Substitutions in a nanobody modelled against a HepT-like protein

The target is a HepT-like domain-containing protein from Desulfobacteraceae, possibly a single domain of the full protein. The site lies on helices and combines a nonpolar patch with acidic and basic side chains. All structures here are models, and every statement about binding is a prediction drawn from them, not a measurement.

Target sequence: MSGKDSFLEDERKNIEKAVIMIEGLTEKTDLSKYEVIALGTLLQNIYTGIEGIIRYQLQNMGVRLQKDENWHKNLLMKSREHGIISDAQFEGLLELLLFRHMHMHGYGFMLDETRLRELAAPVPDLCKGFLKNQNK

Starting nanobody sequence: EVQLVESGGGLVQAGGSLGLSCSASGLTVSDYSMGWYRQAPGKQREFVARIGLFGGTFYADTVKGRFTISRDNAKNTVYLQMNSLKPEDTAVYYCSSKDSRGRNYWGQGTLVTVSS

Numbering is sequential along each chain and follows no antibody scheme. One part of the target site runs from E16 to E27 and the other from A121 to K132. Each candidate is made from, and compared with, the template, meaning the best design up to that point. Substitutions always refer to the nanobody.

1. Candidate L53Y changes a CDR2 leucine that rests against target P124, D125 and K128, while its backbone hydrogen-bonds to E23 and K128. The substitution is predicted to weaken binding greatly. The model cannot place the variant reliably, so there are no new contacts to explain why tyrosine fares poorly in this template. Leucine stays.

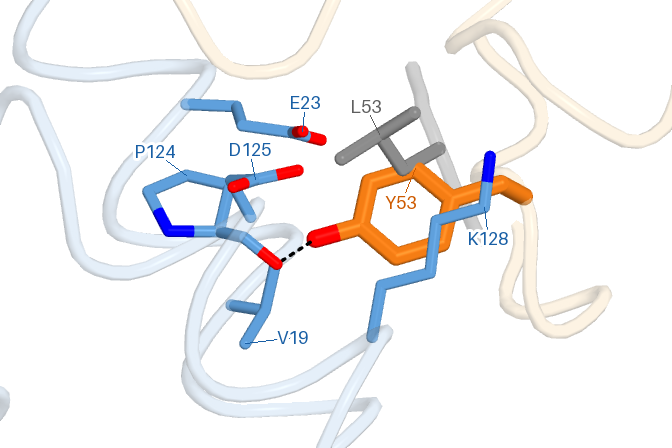
L53Y beside target V19, E23, P124, D125 and K128, with the old side chain in gray, the new one in orange and target residues in blue. Dashes in these pictures mark polar contacts in a single prediction; some don't hold up in repeat predictions, and the text doesn't count them.

2. S100K replaces a CDR3 serine lying against target D125. This candidate underperforms in silico by a wide margin and is dropped. Its placement is uncertain. Although lysine could in principle pair with the aspartate, a long side chain may be hard to accommodate where the small serine sits.

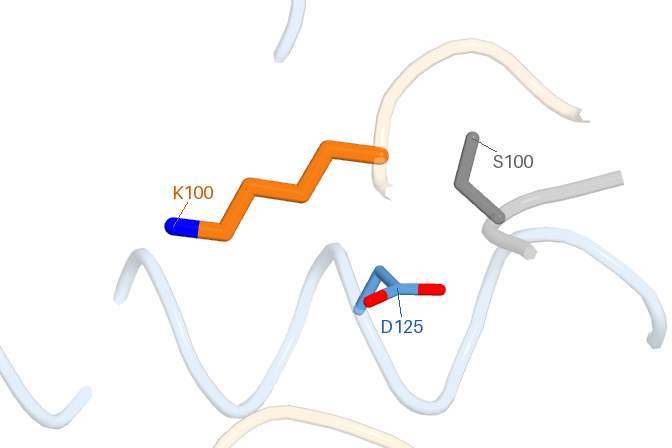
S100K overlaid on the template's pose, with target D125.

3. F54L alters the CDR2 phenylalanine that spans both parts of the site, contacting target E16, V19, I20, C127, K128 and L131. The change is predicted to destabilize the complex severely, and no dependable binding mode emerges. Leucine is also hydrophobic, but it probably cannot reproduce the fit of the flat ring against this largely nonpolar patch.

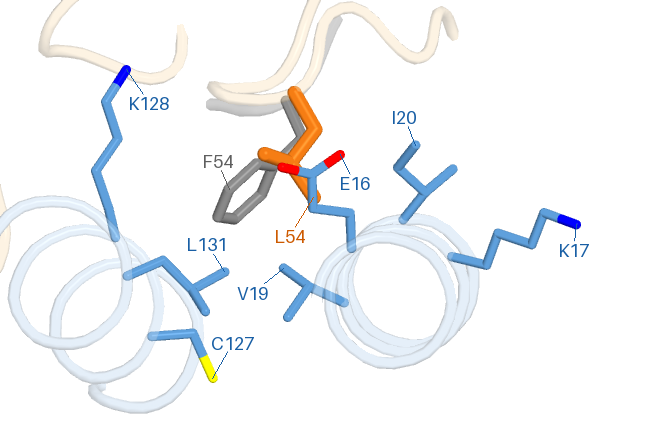
F54L on the template's pose, among target E16, K17, V19, I20, C127, K128 and L131.

4. In CDR1, D31P replaces an aspartate that only grazes target K128. It is predicted to impair binding and is not kept. The variant's position on the target is unresolved. Proline restricts the backbone and removes a negative charge near a target lysine, and either effect could contribute.

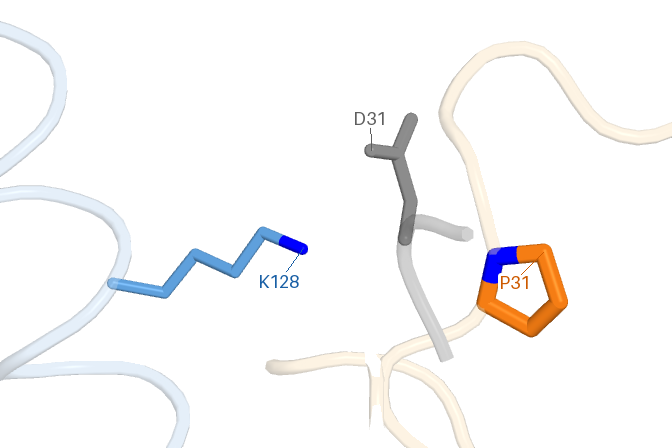
D31P superimposed on the template's pose, near target K128.

5. G56N adds a side chain to a CDR2 glycine in marginal contact with target I20. The substitution is predicted to be harmless but no more than that, so the template is unchanged. Asparagine lies against I20 and hydrogen-bonds to target E23, while nanobody F54 loses its contact with target C127. The gains and the loss may roughly cancel.

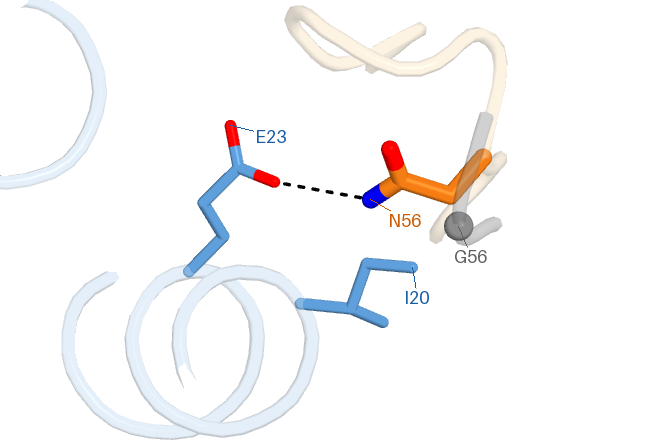
G56N with target I20 and E23.

6. G52V changes another CDR2 glycine, this one just within reach of target E23. A large weakening of binding is predicted, and the model finds no trustworthy arrangement for the pair. A branched side chain may crowd E23 or distort the loop immediately before nanobody L53 and F54. Glycine is retained.

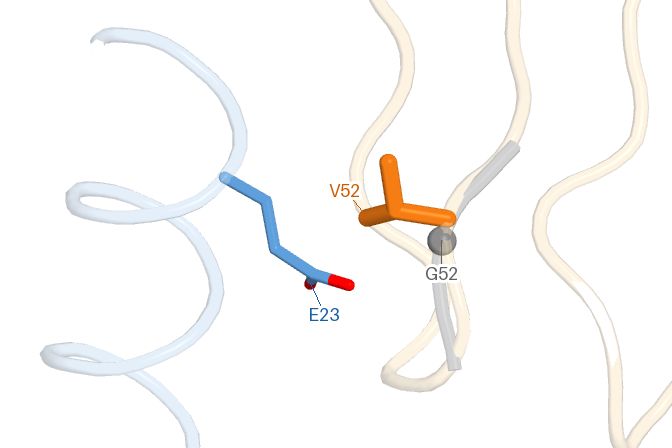
G52V next to target E23.

7. F54I puts isoleucine in place of the ring that contacts target E16, V19, I20, C127, K128 and L131. The candidate is predicted to impair binding strongly, and its docking is uncertain. Together with F54L, this suggests that the patch selects for the size and shape of phenylalanine, with hydrophobicity alone being insufficient.

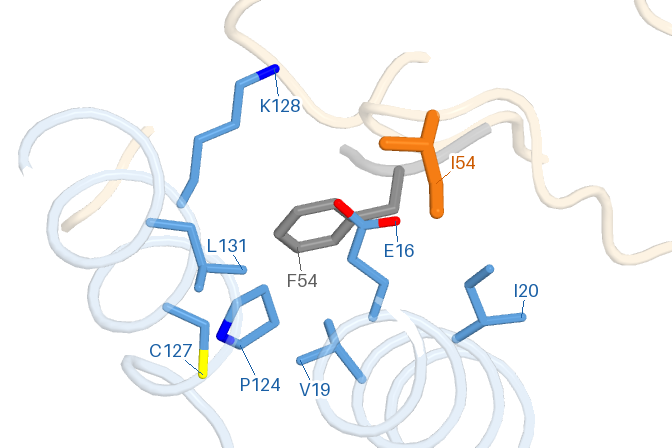
F54I overlaid on the template's pose, with target E16, V19, I20, P124, C127, K128 and L131.

8. This candidate combines Y32H in CDR1 with R101K in CDR3. Y32 has no persistent contact with the target, and R101 only brushes target A121. The pair is predicted to strengthen binding, and both substitutions enter the template. H32 likewise makes no lasting contact, and K101 remains at the fringe of A121. The contacts therefore do not explain the gain, which cannot be assigned to either substitution alone.

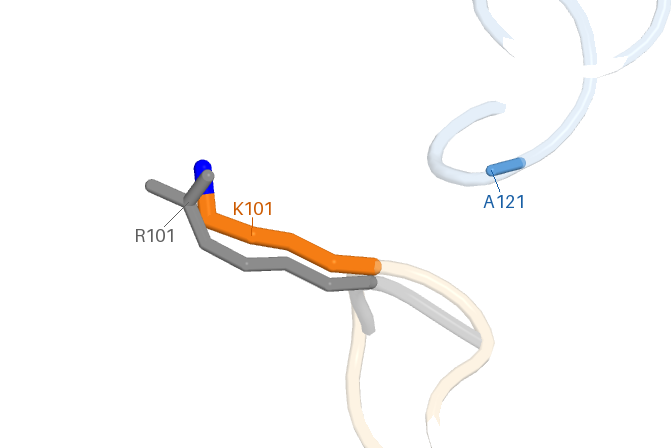
R101K near target A121.

9. S30V replaces a CDR1 serine whose backbone hydrogen-bonds to target K128. It is predicted to be very harmful and is discarded. No reliable complex is obtained. Valine has the same backbone atoms, so the effect may be indirect: its branched, nonpolar side chain could shift the loop that presents them.

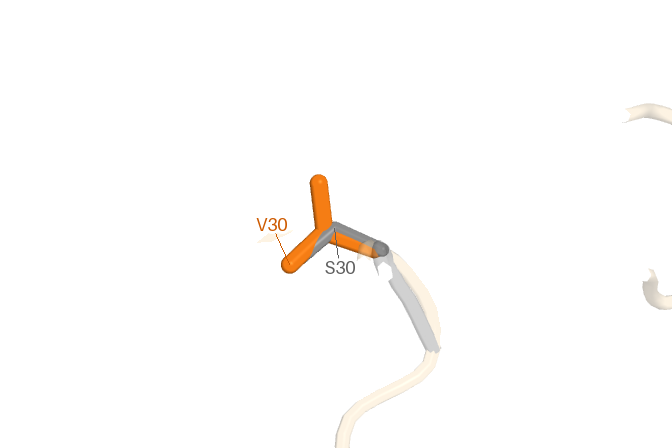
S30V on the template's pose, with no target residue close enough to be drawn.

10. L53Y is now made in the template carrying H32 and K101. The leucine contacts target P124, D125 and K128, with backbone hydrogen bonds to E23 and K128. The candidate underperforms heavily in silico and is set aside. As with candidate 1, the placement is too uncertain to reveal a cause.

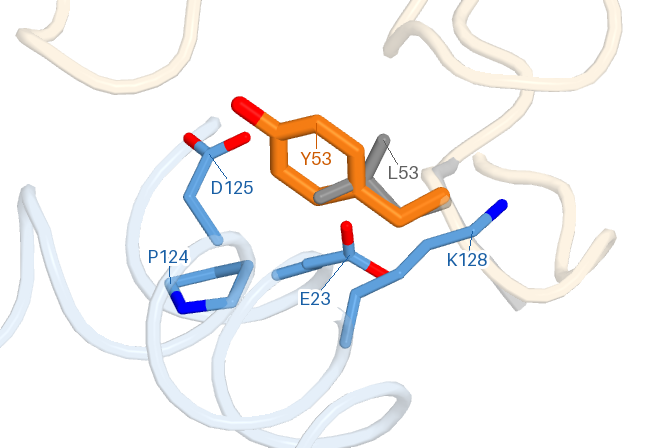
L53Y superimposed on the template's pose, with target E23, P124, D125 and K128.

11. L53P is paired with D99F in CDR3. L53 meets target P124, D125 and K128 and hydrogen-bonds through its backbone to E23 and K128, whereas D99 scarcely reaches target D125. Together the substitutions are predicted to destabilize the complex greatly, leaving its geometry undefined. Proline lacks the backbone amide hydrogen and could disrupt that bonding, but the bulky phenylalanine at 99 may also be responsible.

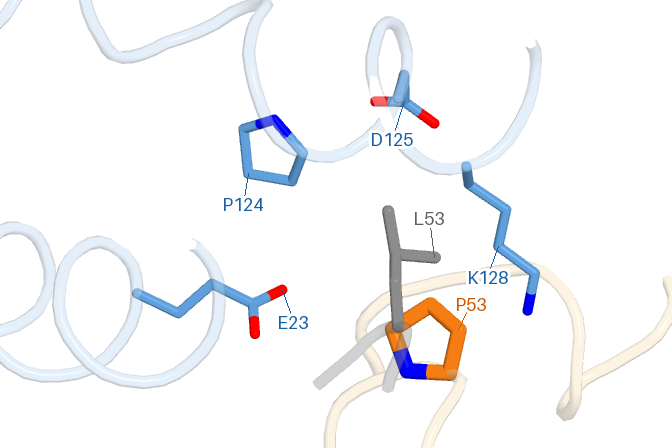
L53P overlaid on the template's pose, with target E23, P124, D125 and K128.

12. F58Y and S100F are introduced together. F58, in CDR2, covers target I20, E23 and G24, and S100 adjoins target D125. The combination is predicted to weaken binding sharply, with no well-defined binding mode. The added hydroxyl may suit the surface around I20 and G24 poorly, or a ring at 100 may be too large, as lysine perhaps is. The two effects cannot be separated.

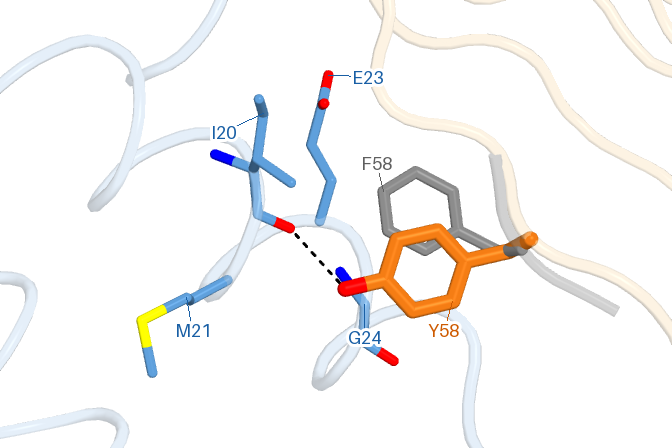
F58Y with target I20, M21, E23 and G24.

13. R50N and G56F both alter CDR2. R50 lies against target E27 and forms a salt bridge with it, while G56 lightly touches target I20. In silico, the candidate underperforms badly and cannot be positioned with confidence. Neutral asparagine cannot supply the charge pairing, which is a plausible cause, though phenylalanine may also need more room than position 56 offers.

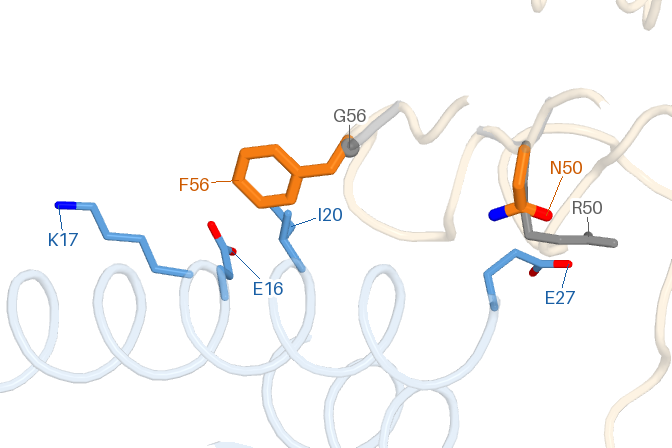
G56F and R50N on the template's pose, with target E16, K17, I20 and E27.

14. T57I changes a CDR2 threonine that has no consistent contact with the target. The substitution is predicted to be helpful and is carried forward alongside H32 and K101. Isoleucine makes no consistent target contact either, so the contacts offer no explanation. One possibility is that it steadies the stretch of CDR2 that holds nanobody F54 and F58 against the site.

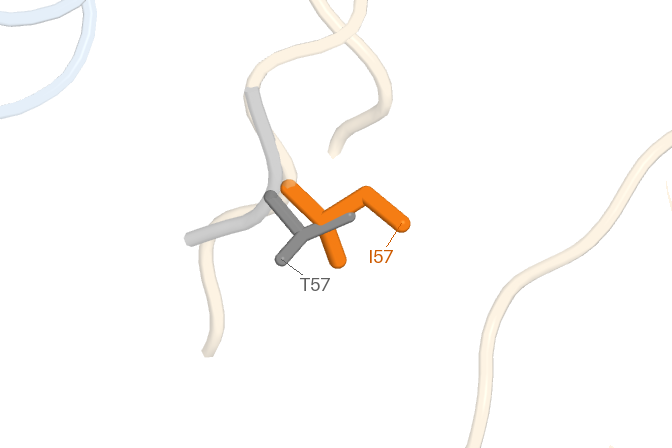
T57I, with no target residue near enough to be drawn.

15. R50S replaces only the arginine that rests on target E27 and forms a salt bridge with it. The change is predicted to impair binding severely, and the model gives no dependable placement. Because this substitution stands alone, it shows that position 50 matters in its own right. The likely reason is that serine has neither the reach nor the positive charge to engage the glutamate.

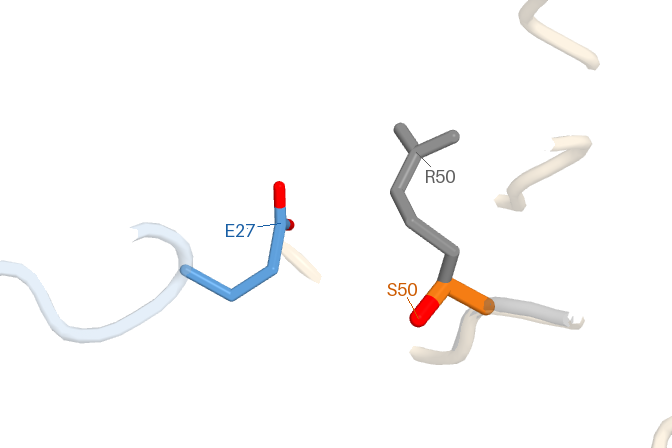
R50S overlaid on the template's pose, with target E27.

16. R50I is combined with F58Y, changing both the salt-bridge partner of target E27 and the ring over target I20, E23 and G24. The pair is predicted to be strongly harmful, and the complex is poorly defined. Isoleucine cannot balance the glutamate's charge, and in view of R50S, losing arginine could be enough to account for the result. The effect of F58Y alone remains unknown.

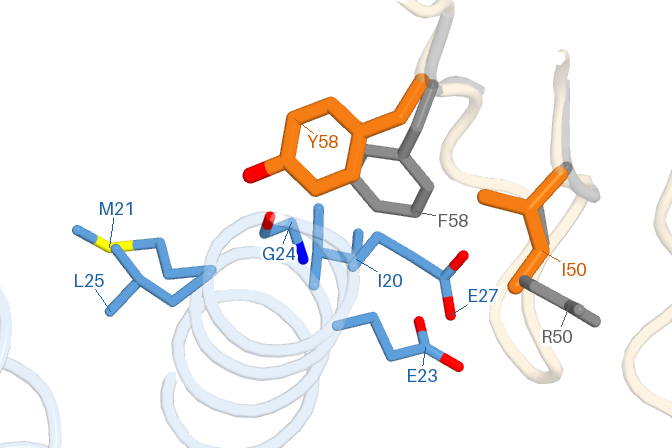
F58Y and R50I on the template's pose, with target I20, M21, E23, G24, L25 and E27.

17. L53Y is made in the template carrying H32, I57 and K101. The leucine it replaces sits against target P124, D125 and K128, with backbone hydrogen bonds to E23 and K128. This candidate is predicted to strengthen binding greatly and becomes the template. Tyrosine preserves those contacts and adds a hydrogen bond to D125, plausibly because it offers a polar hydroxyl as well as a ring for packing. Elsewhere, nanobody D31 gains a salt bridge with target K132, while nanobody K98 loses its salt bridge with E27 and S100 its contact with D125. Only T57I distinguishes this candidate from candidate 10, so the benefit of tyrosine appears to depend on I57, perhaps through the conformation of CDR2.

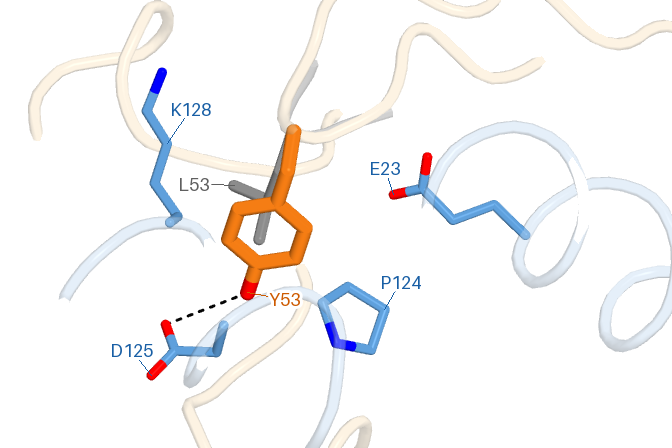
L53Y with target E23, P124, D125 and K128.

18. F54W is paired with G56P. F54 contacts target E16, V19, I20, C127, K128 and L131, and G56 lies at the edge of I20. A large destabilization of the complex is predicted, with no reliable placement, and neither substitution is kept. Tryptophan may be too large for a patch that fits phenylalanine, or proline may bend the loop unfavorably. This candidate does not distinguish between them.

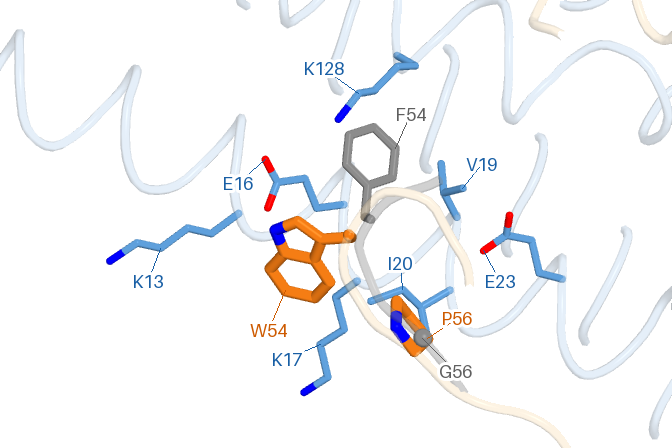
F54W and G56P overlaid on the template's pose, with target K13, E16, K17, V19, I20, E23 and K128.

The best design overall is candidate 17, which carries Y32H, L53Y, T57I and R101K. It far outperforms the starting nanobody in silico, and its interface is modelled with confidence.

Final nanobody sequence: EVQLVESGGGLVQAGGSLGLSCSASGLTVSDHSMGWYRQAPGKQREFVARIGYFGGIFYADTVKGRFTISRDNAKNTVYLQMNSLKPEDTAVYYCSSKDSKGRNYWGQGTLVTVSS

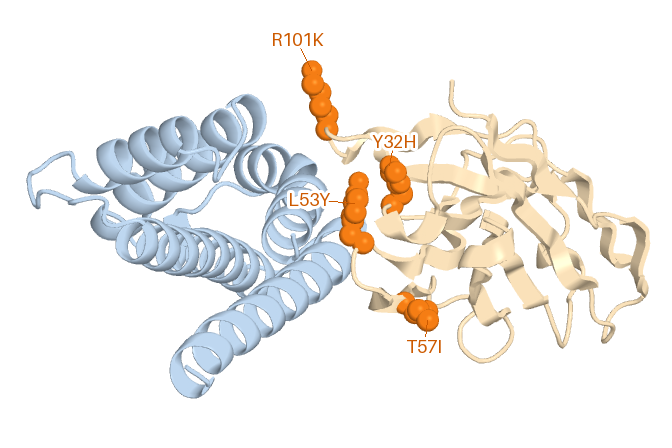
The whole final complex, with the target in pale blue, the nanobody in pale orange and the side chains that differ from the start as orange spheres.

Against this target, the predictions favor an interface carried mainly by CDR2. Position 54 needs phenylalanine on the patch around target V19, I20, C127 and L131, where leucine and isoleucine are poor replacements. Position 50 needs the long, positively charged arginine to pair with target E27, which also receives a hydrogen bond from framework Y37 and packing from framework F47. At 53, tyrosine is favored for covering target P124, D125 and K128 and hydrogen-bonding to D125, but only in the template with isoleucine at 57. Phenylalanine at 58 covers target I20, E23 and G24, and aspartate at 31 supplies a negative partner for target K132. H32 and K101 are favored as a pair, for reasons the contacts leave open.

The predictions argue against removing the charge at 50, placing valine at 30 or 52, proline at 31, or lysine at 100. Position 56 tolerates asparagine without benefit. Proline at 53 or 56, tryptophan at 54, tyrosine at 58 and phenylalanine at 56, 99 or 100 appear only in unfavorable pairs, so the evidence against each is weaker. Finally, a residue with no steady target contact can change the predicted value of a nearby substitution, so a change rejected in one template can merit another test in a different one.